The binder, an antibody Fv, covers a surface of a protein tyrosine phosphatase where a helix near the C-terminus lies beside a β-strand, and it extends onto the tail that follows the helix. Every structure and binding outcome described here comes from computational prediction rather than from measurement.

Target: MKKILVLCTGNSCRSQMAEGYLKHFAGNKAEVFSAGVERHGVNPKAVEVMKEDGIDISHNTSKNVSRFHNISFDYVITVCDNAKERCPVFPSTAKRFHHNFPDPAKAMGTKDEIMQQFRTVRDLIKQYCAAFIALNISPGNETL

Starting design: VH: EVTLKESGPALVKPTQTLTLTCTFSGFSLNTPVLGVGWIRQPPGKALEWLANINGKDKKNYNPSLKNRLTISKDTSKNQVVLTMTNMDPVDTATYYCARTVVFVLDVWGQGTMVTVSS VL: DIQMTQSPSSLSASVGDRVTITCLASEDIYKLLAWYQQKPGKAPKLLIYAASMLLSGVPSRFSGSGSGTDYTLTISSLQPEDFATYYCQQESNGRFTFGGGTKVEIK

Here is the predicted structure of the unmutated complex.
Amino acid sequence: MKKILVLCTGNSCRSQMAEGYLKHFAGNKAEVFSAGVERHGVNPKAVEVMKEDGIDISHNTSKNVSRFHNISFDYVITVCDNAKERCPVFPSTAKRFHHNFPDPAKAMGTKDEIMQQFRTVRDLIKQYCAAFIALNISPGNETL
Amino acid sequence: EVTLKESGPALVKPTQTLTLTCTFSGFSLNTPVLGVGWIRQPPGKALEWLANINGKDKKNYNPSLKNRLTISKDTSKNQVVLTMTNMDPVDTATYYCARTVVFVLDVWGQGTMVTVSS
Amino acid sequence: DIQMTQSPSSLSASVGDRVTITCLASEDIYKLLAWYQQKPGKAPKLLIYAASMLLSGVPSRFSGSGSGTDYTLTISSLQPEDFATYYCQQESNGRFTFGGGTKVEIK
């Protein structure tokens, strides 16, 4: 059973959406965890847009990465923007991946414009997670 | 092991309809994440995407060719079929099928050369 | 539709050279870009997905980078087997678009 850790700064939006999609696409081929260096709580807008796509993350928690220091991971994925925020560093022998996504929590505008930004980022994360699982975890599509 | 193989005629006359079959193995075409796409390459030219279909029957077509193209699947035979109407000598190319994984084409068939000539 | 402009269209290089190929998208593609290698008479082979992620078995001398509209494939020390044509590719709304290709030739 492969273990995947997804990291972001606050573990409230991007890493929570990624955890949801990675679990969905991996099925029983991997265990998926997410964390941050800060605990910002799970963003209600992230919960809403994930529910629109049929993924329930309403029971997820925002977790500090220190909680996972005793777990050996096969993959570590960072999804924050190193140029614009402090992305977590997790000492590990895991294979490392990085793919920065815009932080939808920083979106400005009307309520509808903000929600559309959340949907845009959600869709980018979905595409990345589907490709990650298919290419690294389940190349024969047994769980997709 | 994932494999794909193209089959169809090597020679087609102008105005005729081309039908190409992609037979694949090593995966099932039953999710929206996986699909089969068709790409062509005229001799010495760049790759051009034609169409794709996913496991939930979502179809996409190159807009410059969409009225000439039809794509379908037969999941019981592990086949995807491309039909292209009104062939012209400019359509002479190698035609490939490939597995789509969301936004990439990770495994390709060997290709089949189709010549459109009188 | 999104256009992909790839440059140069061809280049000549020696074994051991550092080679850089660029791909420019007409709008932001959010790093959802792939690179393919095609040798004469063969089908293309996926090298890199998501701008920078090497597939298993691809030599570490290949790397991808970029964001927004500007993307780069780099071969750090060109080997004889790397003489090929390289294509970038993006996907948007189910539609795939390739760059025009870059032919890498010896000498």
């Amino acid at each position: 059973m492969k273990k995947i850790l997804v990291l972001c700064t606050g573990n409230s939006c991007r890493s929570q959406m990624a955890e949801g999609y990675l679990k969905h696409f991996a099925g029983n081929k991997a265990e998926v965890f997410s964390a941050g260096v800060e605990r910002h709580g799970v963003n209600p807008k992230a919960v809403e847009v994930m529910k629109e796509d049929g993924i329930d993350i309403s029971h997820n928690t925002s977790k500090n990465v220190s909680r996972f220091h005793n777990i050996s991971f096969d993959y570590v994925i960072t999804v924050c923007d190193n140029a614009k925020e402090r992305c977590p560093v997790f000492p590990s022998t895991a294979k490392r991946f990085h793919h920065n996504f815009p932080d939808p929590a920083k979106a400005m505008g009307t309520k509808d414009e903000i929600m559309q930004q959340f949907r845009t980022v959600r869709d980018l994360i979905k595409q990345y997670c589907a490709a990650f699982i298919a290419l690294n975890i389940s190349p024969g599509n047994e769980t997709l | 092991e994932v494999t794909l193989k193209e089959s169809g005629p090597a020679l087609v006359k102008p105005t005729q309809t081309l039908t190409l079959t992609c037979t694949f193995s090593g995966f099932s075409l039953n999710t929206p994440v996986l699909g089969v796409g068709w790409i062509r390459q005229p001799p010495g030219k760049a790759l051009e995407w034609l169409a794709n279909i996913n496991g939930k029957d979502k179809k996409n077509y190159n807009p410059s060719l969409k009225n000439r193209l039809t794509i379908s699947k037969d999941t019981s035979k592990n086949q995807v079929v491309l039909t292209m109407t009104n062939m012209d000598p400019v359509d002479t190319a190698t035609y490939y099928c490939a597995r789509t994984v969301v936004f990439v084409l990770d495994v390709w068939g060997q290709g089949t050369m189709v010549t459109v000539s009188s | 539709d999104i256009q992909m402009t790839q440059s140069p269209s061809s280049l000549s290089a020696s074994v051991g050279d550092r080679v850089t190929i660029t791909c420019l998208a007409s709008e932001d593609i959010y790093k959802l870009l792939a690179w393919y290698q095609q040798k004469p008479g063969k089908a293309p082979k996926l090298l890199i997905y998501a701008a920078s992620m090497l597939l298993s078995g691809v030599p570490s001398r290949f790397s991808g980078s970029g964001s927004g509209t500007d993307y780069t494939l780099t071969i750090s020390s060109l080997q004889p087997e790397d003489f090929a044509t390289y294509y970038c590719q993006q996907e948007s709304n189910g539609r795939f678009t390739f760059g025009g290709g870059t032919k890498v030739e010896i000498k």

The target helix presents Leu124, Gln127, Tyr128, Ala130, Ala131 and Leu135, and the strand presents Phe97, His98 and His99. The heavy chain meets the helix and tail, while the light chain bridges helix and strand. Numbering is sequential along each chain. Binder residues are labelled heavy-chain or light-chain, and all other numbered residues belong to the target. Each mutant is made from and compared with the incumbent, the best design so far.

## Heavy-chain p.Phe103Gln

Heavy-chain Phe103, in CDR-H3, rests against Gln127 and Ala131. Against the target, p.Phe103Gln is a predicted regression from the incumbent. The mutant has no reliably modelled pose, so its contacts are unknown. A flexible glutamine may replace the ring's packing poorly in this background.

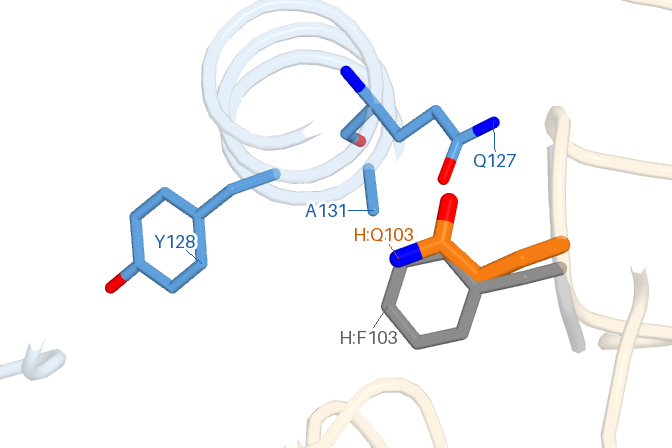
Heavy-chain p.Phe103Gln, with the old side chain gray, the new one orange, and target Gln127, Tyr128 and Ala131 blue. These views use one predicted model apiece and draw its polar contacts as dashes; the text counts only contacts that most of the models share.

## Light-chain p.Ser52Arg

Light-chain Ser52, in CDR-L2, only grazes His98. Should p.Ser52Arg be made, recognition of the target is expected to deteriorate. The binder cannot be placed with confidence. A long, positively charged side chain may be hard to accommodate beside the strand.

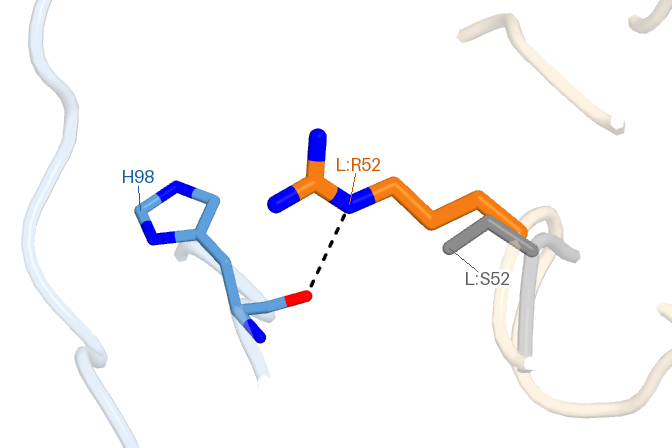
Light-chain p.Ser52Arg with target His98.

## Heavy-chain p.Val102Lys

Heavy-chain Val102, in CDR-H3, sits against Gln127 and Ala130. The computed outcome of p.Val102Lys for engagement of the target is a loss. No dependable pose emerges, but lysine plausibly brings too much length and charge to a close, largely nonpolar contact.

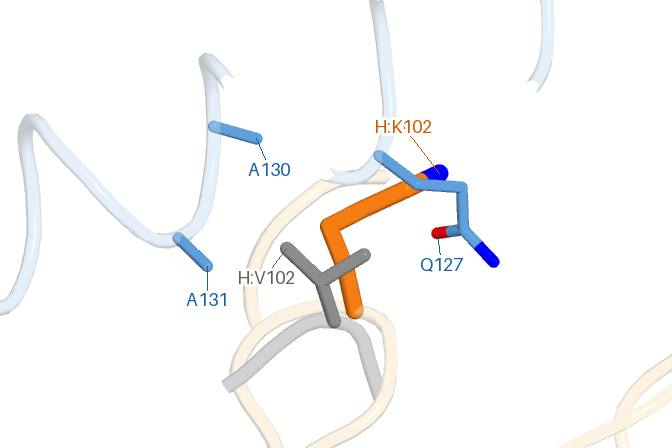
Heavy-chain p.Val102Lys with target Gln127, Ala130 and Ala131.

## Heavy-chain p.Val101Ile

Heavy-chain Val101, also in CDR-H3, contacts Leu135. The p.Val101Ile mutant is modelled as a step back from the incumbent, which remains the starting design. Its pose is uncertain, so contacts cannot explain the result. Isoleucine adds only one carbon, suggesting little spare room.

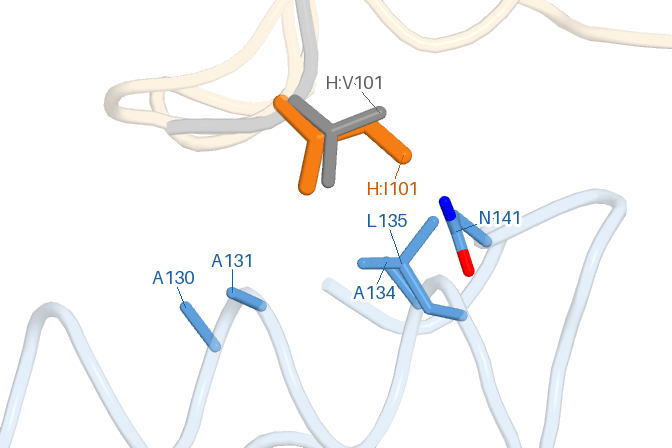
Heavy-chain p.Val101Ile with target Ala130, Ala131, Ala134, Leu135 and Asn141.

## Light-chain p.Lys31Gly

Light-chain Lys31, in CDR-L1, lies against His99 and hydrogen-bonds to Asn100. With p.Lys31Gly, recognition is predicted to improve greatly, and this mutant becomes the incumbent.

Glycine merely brushes His99, while neighbouring light-chain Tyr30 gains a contact with Pro102. Removing the side chain probably lets the loop settle against the target, a benefit that appears to outweigh the lost hydrogen bond.

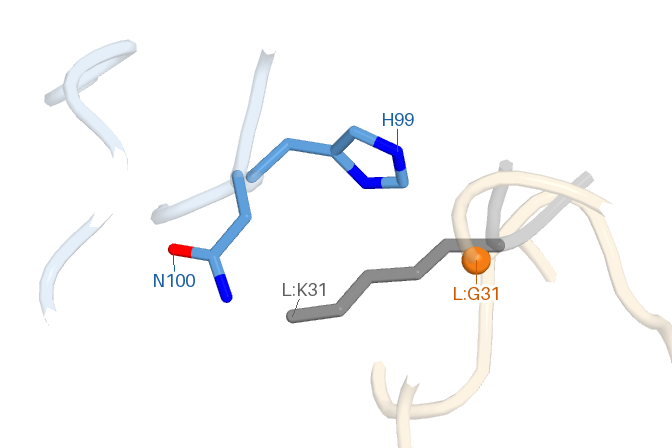
Light-chain p.Lys31Gly with target His99 and Asn100.

## Heavy-chain p.Asp106Phe

Heavy-chain Asp106, at the base of CDR-H3, touches Leu135. The predicted outcome of p.Asp106Phe for engagement is a large loss. Phenylalanine still meets Leu135, but heavy-chain Val101 loses that residue and heavy-chain Val102 loses its contact with Ala131. The ring may crowd its own loop away from the helix, despite suiting leucine chemically.

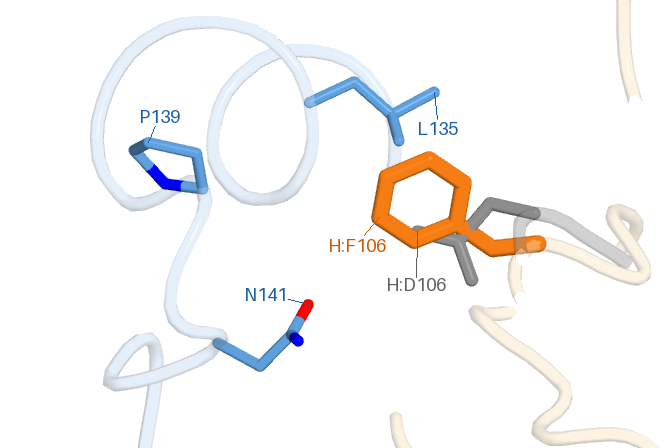
Heavy-chain p.Asp106Phe with target Leu135, Pro139 and Asn141.

## Heavy-chain p.Thr31Trp/p.Val102His

Heavy-chain Thr31, in CDR-H1, contacts Leu144, and heavy-chain Val102 covers Gln127, Ala130 and Ala131. Together, the substitutions give a large computed regression from the incumbent.

The pose shifts. Tryptophan reaches Phe25 and Pro139, and histidine retains only Gln127. Heavy-chain Val101 gains Ala134, but heavy-chain Val33, Leu34 and Arg99 lose contacts with the tail. Added bulk probably displaces the binder, though neither substitution can be blamed alone.

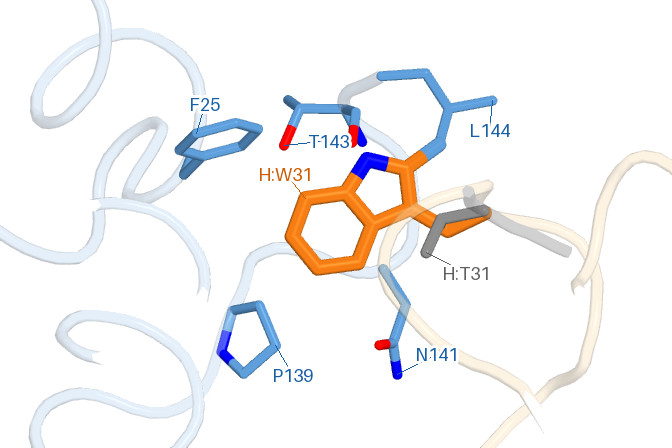
Heavy-chain p.Thr31Trp with target Phe25, Pro139, Asn141, Thr143 and Leu144.

## Light-chain p.Leu32Phe

Light-chain Leu32, in CDR-L1, leans on Gln127. Should p.Leu32Phe be made, recognition is expected to improve, and the substitution is carried forward.

Phenylalanine contacts His99, Leu124, Gln127 and Tyr128. Its broad ring likely fills the space between strand and helix better than leucine does. The predicted gain comes even though heavy-chain Leu34 leaves Asn141 and heavy-chain Arg99 loses its hydrogen bond to the Pro139 backbone.

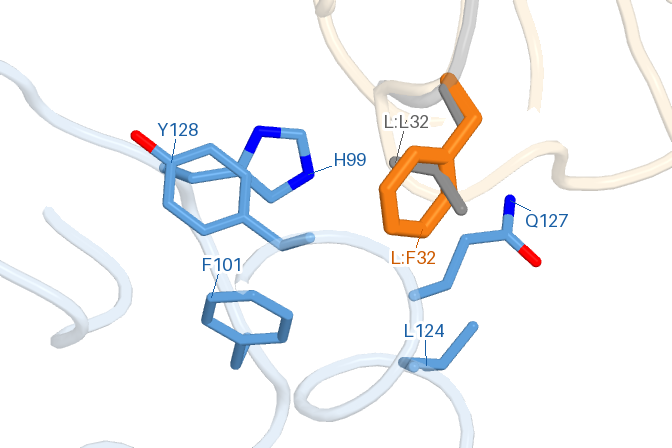
Light-chain p.Leu32Phe with target His99, Phe101, Leu124, Gln127 and Tyr128.

## Heavy-chain p.Gly26Lys/p.Val104Thr

Heavy-chain Gly26 skims Gly140 and Asn141 from CDR-H1, and heavy-chain Val104 skims Leu135 from CDR-H3. The modelled outcome of the pair for engagement is essentially no change, so the incumbent stays.

Lysine finds no lasting contact, and threonine remains marginal at Leu135. Heavy-chain Thr31 loses a hydrogen bond to the Leu144 backbone and heavy-chain Val33 loses its packing there, suggesting that these tail contacts contribute little.

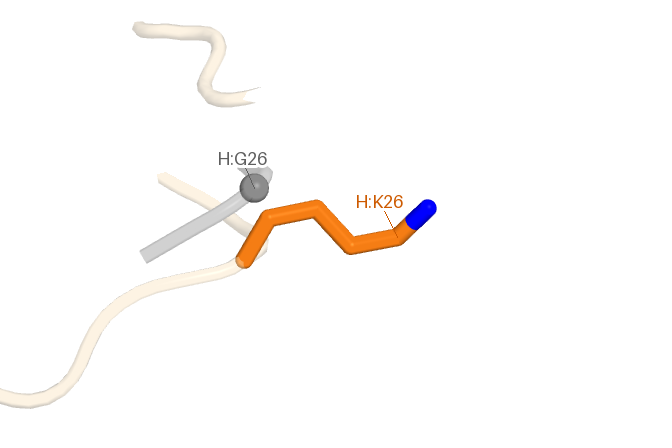
Heavy-chain p.Gly26Lys, with no target residue close enough to be drawn.

## Heavy-chain p.Gly26His/p.Phe103Thr

Heavy-chain Gly26 lies at the fringe of Gly140 and Asn141, while heavy-chain Phe103 covers Gln127 and Ala131. The double mutant shows about no predicted change from the incumbent and is not retained.

Histidine has no stable partner. Threonine both touches and hydrogen-bonds to Gln127, which loses its bond with light-chain Glu91. A short polar side chain may compensate for the ring where glutamine did not, although the background and accompanying substitution also differ.

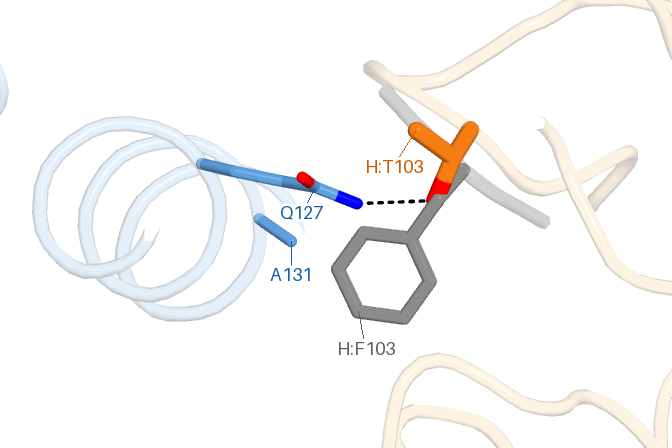
Heavy-chain p.Phe103Thr with target Gln127 and Ala131.

## Light-chain p.Gly31Leu

Light-chain Gly31 makes only glancing contact with His99. With p.Gly31Leu, recognition is predicted to deteriorate. Leucine presses against His99 and Asn100, and light-chain Tyr30 loses Pro102. Since both lysine and leucine fare worse than glycine, bulk is a likelier obstacle than charge.

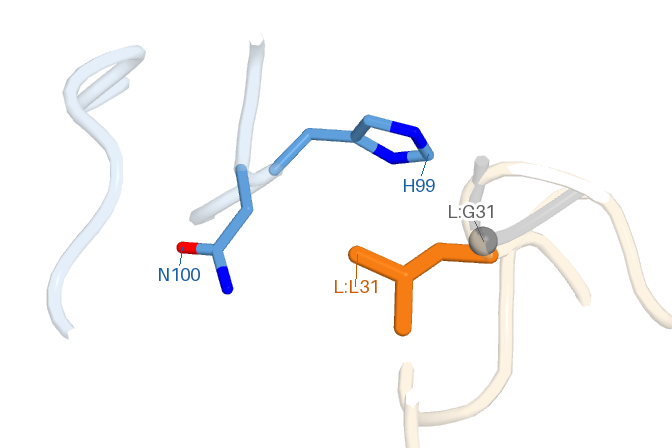
Light-chain p.Gly31Leu with target His99 and Asn100.

## Heavy-chain p.Val102Leu/light-chain p.Ser52Val

Heavy-chain Val102 contacts Gln127, Ala130 and Ala131, and light-chain Ser52 just reaches His98. The computed outcome of the pair for engagement is a loss.

Both new residues keep those contacts, but heavy-chain Val33 loses Phe25 and light-chain Glu91 loses its hydrogen bond to Gln127. Leucine may disturb the fit on the helix, or valine may suit the strand poorly. The two effects are not separated.

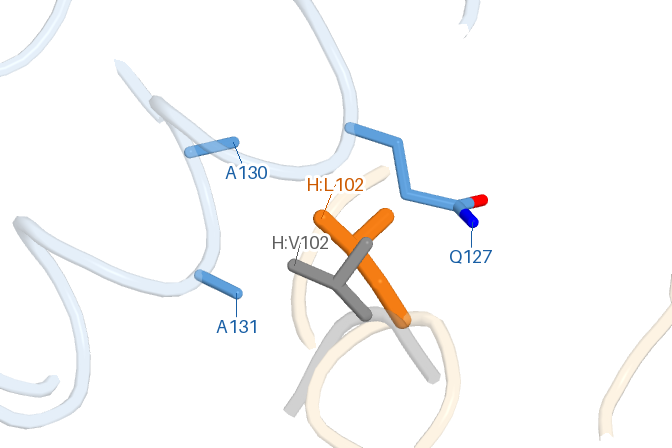
Heavy-chain p.Val102Leu with target Gln127, Ala130 and Ala131.

## Heavy-chain p.Thr31Ser/light-chain p.Met53Asp

Heavy-chain Thr31 touches Thr143 and Leu144 and hydrogen-bonds to the latter's backbone. Light-chain Met53, in CDR-L2, rests on Phe97. This mutant is a predicted improvement on the incumbent, and both substitutions are kept.

Serine only grazes Leu144. Aspartate retains Phe97 and hydrogen-bonds to Tyr128 and the His98 backbone. Further hydrogen bonds join the light-chain Ala50 backbone to His99 and light-chain Ser52 to the His98 backbone, while heavy-chain Val33 loses Phe25 and light-chain Tyr30 loses Pro102. The polar network along the strand is a plausible explanation, but neither substitution is tested alone.

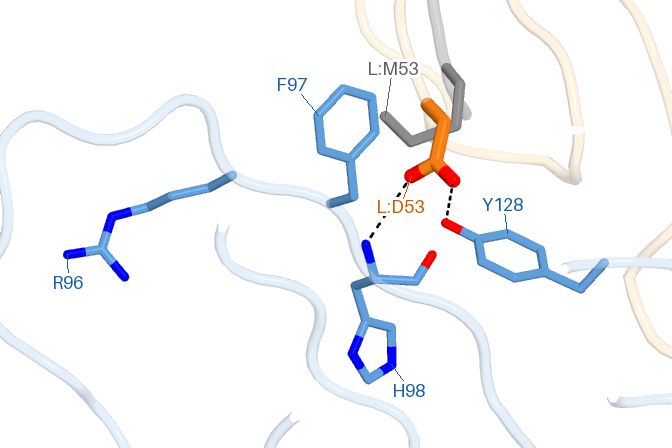
Light-chain p.Met53Asp with target Arg96, Phe97, His98 and Tyr128.

## Light-chain p.Ser52Gln

Light-chain Ser52 now hydrogen-bonds to the His98 backbone. Should p.Ser52Gln be made, recognition is expected to continue about unaltered, so serine stays. Glutamine lies against His98 instead, and this packing may offset the missing bond.

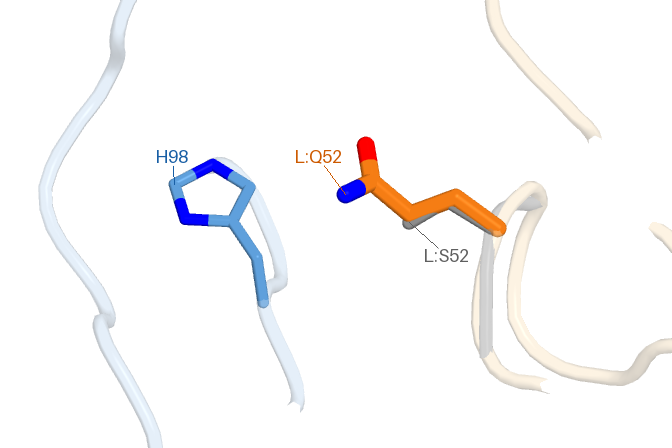
Light-chain p.Ser52Gln with target His98.

## Heavy-chain p.Gly26Ser/light-chain p.Glu91Gln

Heavy-chain Gly26 brushes Gly140, and light-chain Glu91, in CDR-L3, hydrogen-bonds to Gln127. The predicted outcome of the pair for engagement is no appreciable change, and the incumbent stands. Serine still brushes Gly140, whereas glutamine makes no persistent contact. The bond to Gln127 therefore seems dispensable.

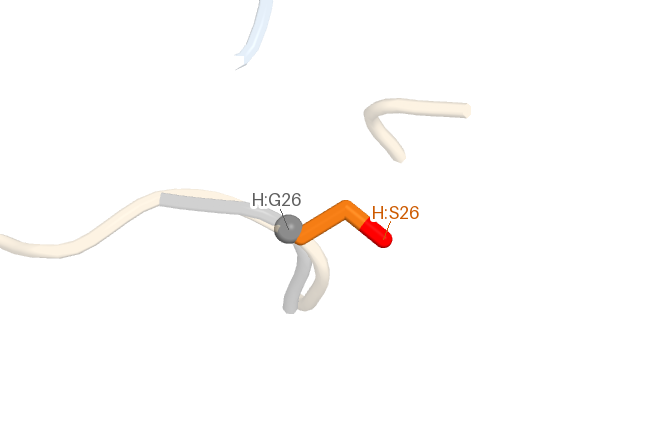
Heavy-chain p.Gly26Ser, with no target residue near enough to be drawn.

## Light-chain p.Tyr30Gly/p.Asp53Lys

Light-chain Tyr30 contacts Leu124 and hydrogen-bonds through its backbone to His99. Light-chain Asp53 touches Phe97 and bonds to Tyr128 and the His98 backbone. The double mutant is a large modelled regression from the incumbent.

Glycine keeps the backbone bond but loses Leu124, and lysine keeps only Phe97. Light-chain Ala50 and Ser52 also lose their hydrogen bonds to the strand, although heavy-chain Val33 regains Phe25. Lysine's side chain cannot accept hydrogen bonds as aspartate's does, which may undo the network, but the missing tyrosine ring could contribute too.

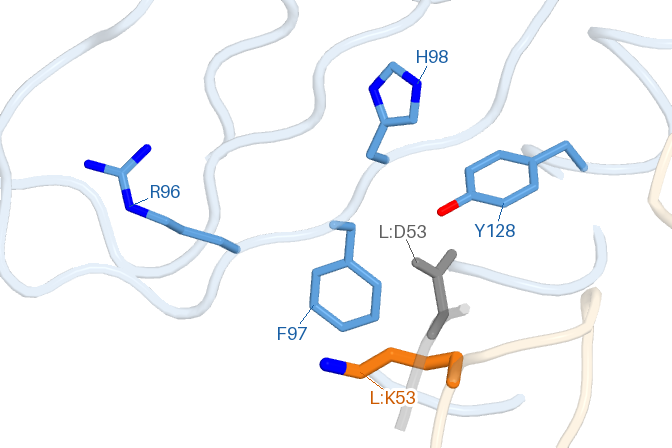
Light-chain p.Asp53Lys with target Arg96, Phe97, His98 and Tyr128.

## The best design and the target's preferences

The best design combines heavy-chain p.Thr31Ser with light-chain p.Lys31Gly/p.Leu32Phe/p.Met53Asp. It is predicted to engage the target far better than the starting design, with a confidently modelled interface.

Final design: VH: EVTLKESGPALVKPTQTLTLTCTFSGFSLNSPVLGVGWIRQPPGKALEWLANINGKDKKNYNPSLKNRLTISKDTSKNQVVLTMTNMDPVDTATYYCARTVVFVLDVWGQGTMVTVSS VL: DIQMTQSPSSLSASVGDRVTITCLASEDIYGFLAWYQQKPGKAPKLLIYAASDLLSGVPSRFSGSGSGTDYTLTISSLQPEDFATYYCQQESNGRFTFGGGTKVEIK

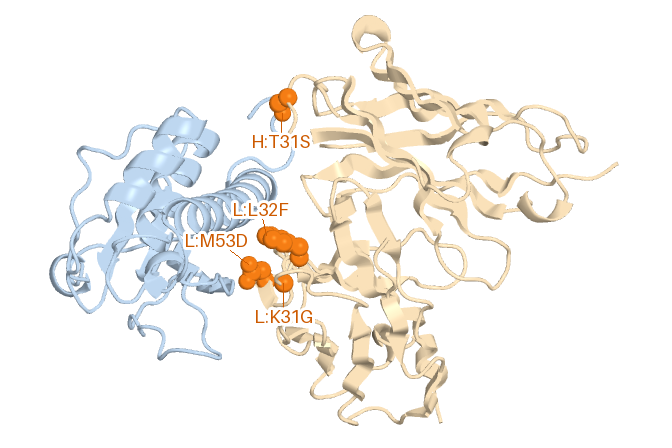
The whole final complex, with the target pale blue, the binder pale orange, and side chains that differ from the start as orange spheres.

On the helix, the predictions favor compact nonpolar side chains: heavy-chain Val101 against Leu135, and heavy-chain Val102 against Gln127, Ala130 and Ala131. Heavy-chain Phe103 adds packing, though threonine appears tolerable there, and light-chain Tyr49 spans Phe97 and Leu135 while hydrogen-bonding to Asn136.

Toward the strand, they favor glycine at light-chain 31 and an aromatic ring at light-chain 32 that bridges to the helix. With less certainty, because the evidence comes from paired substitutions, they favor a short hydrogen-bond acceptor such as aspartate at light-chain 53 and retention of light-chain Tyr30. Light-chain 52 accepts neutral polar serine or glutamine. Heavy-chain 26, light-chain 91 and the tail contacts seem to matter less.

The predictions argue against extra bulk at light-chain 31 and heavy-chain 101, 102 and 106, and against long, positively charged side chains at heavy-chain 102, light-chain 52 and possibly light-chain 53.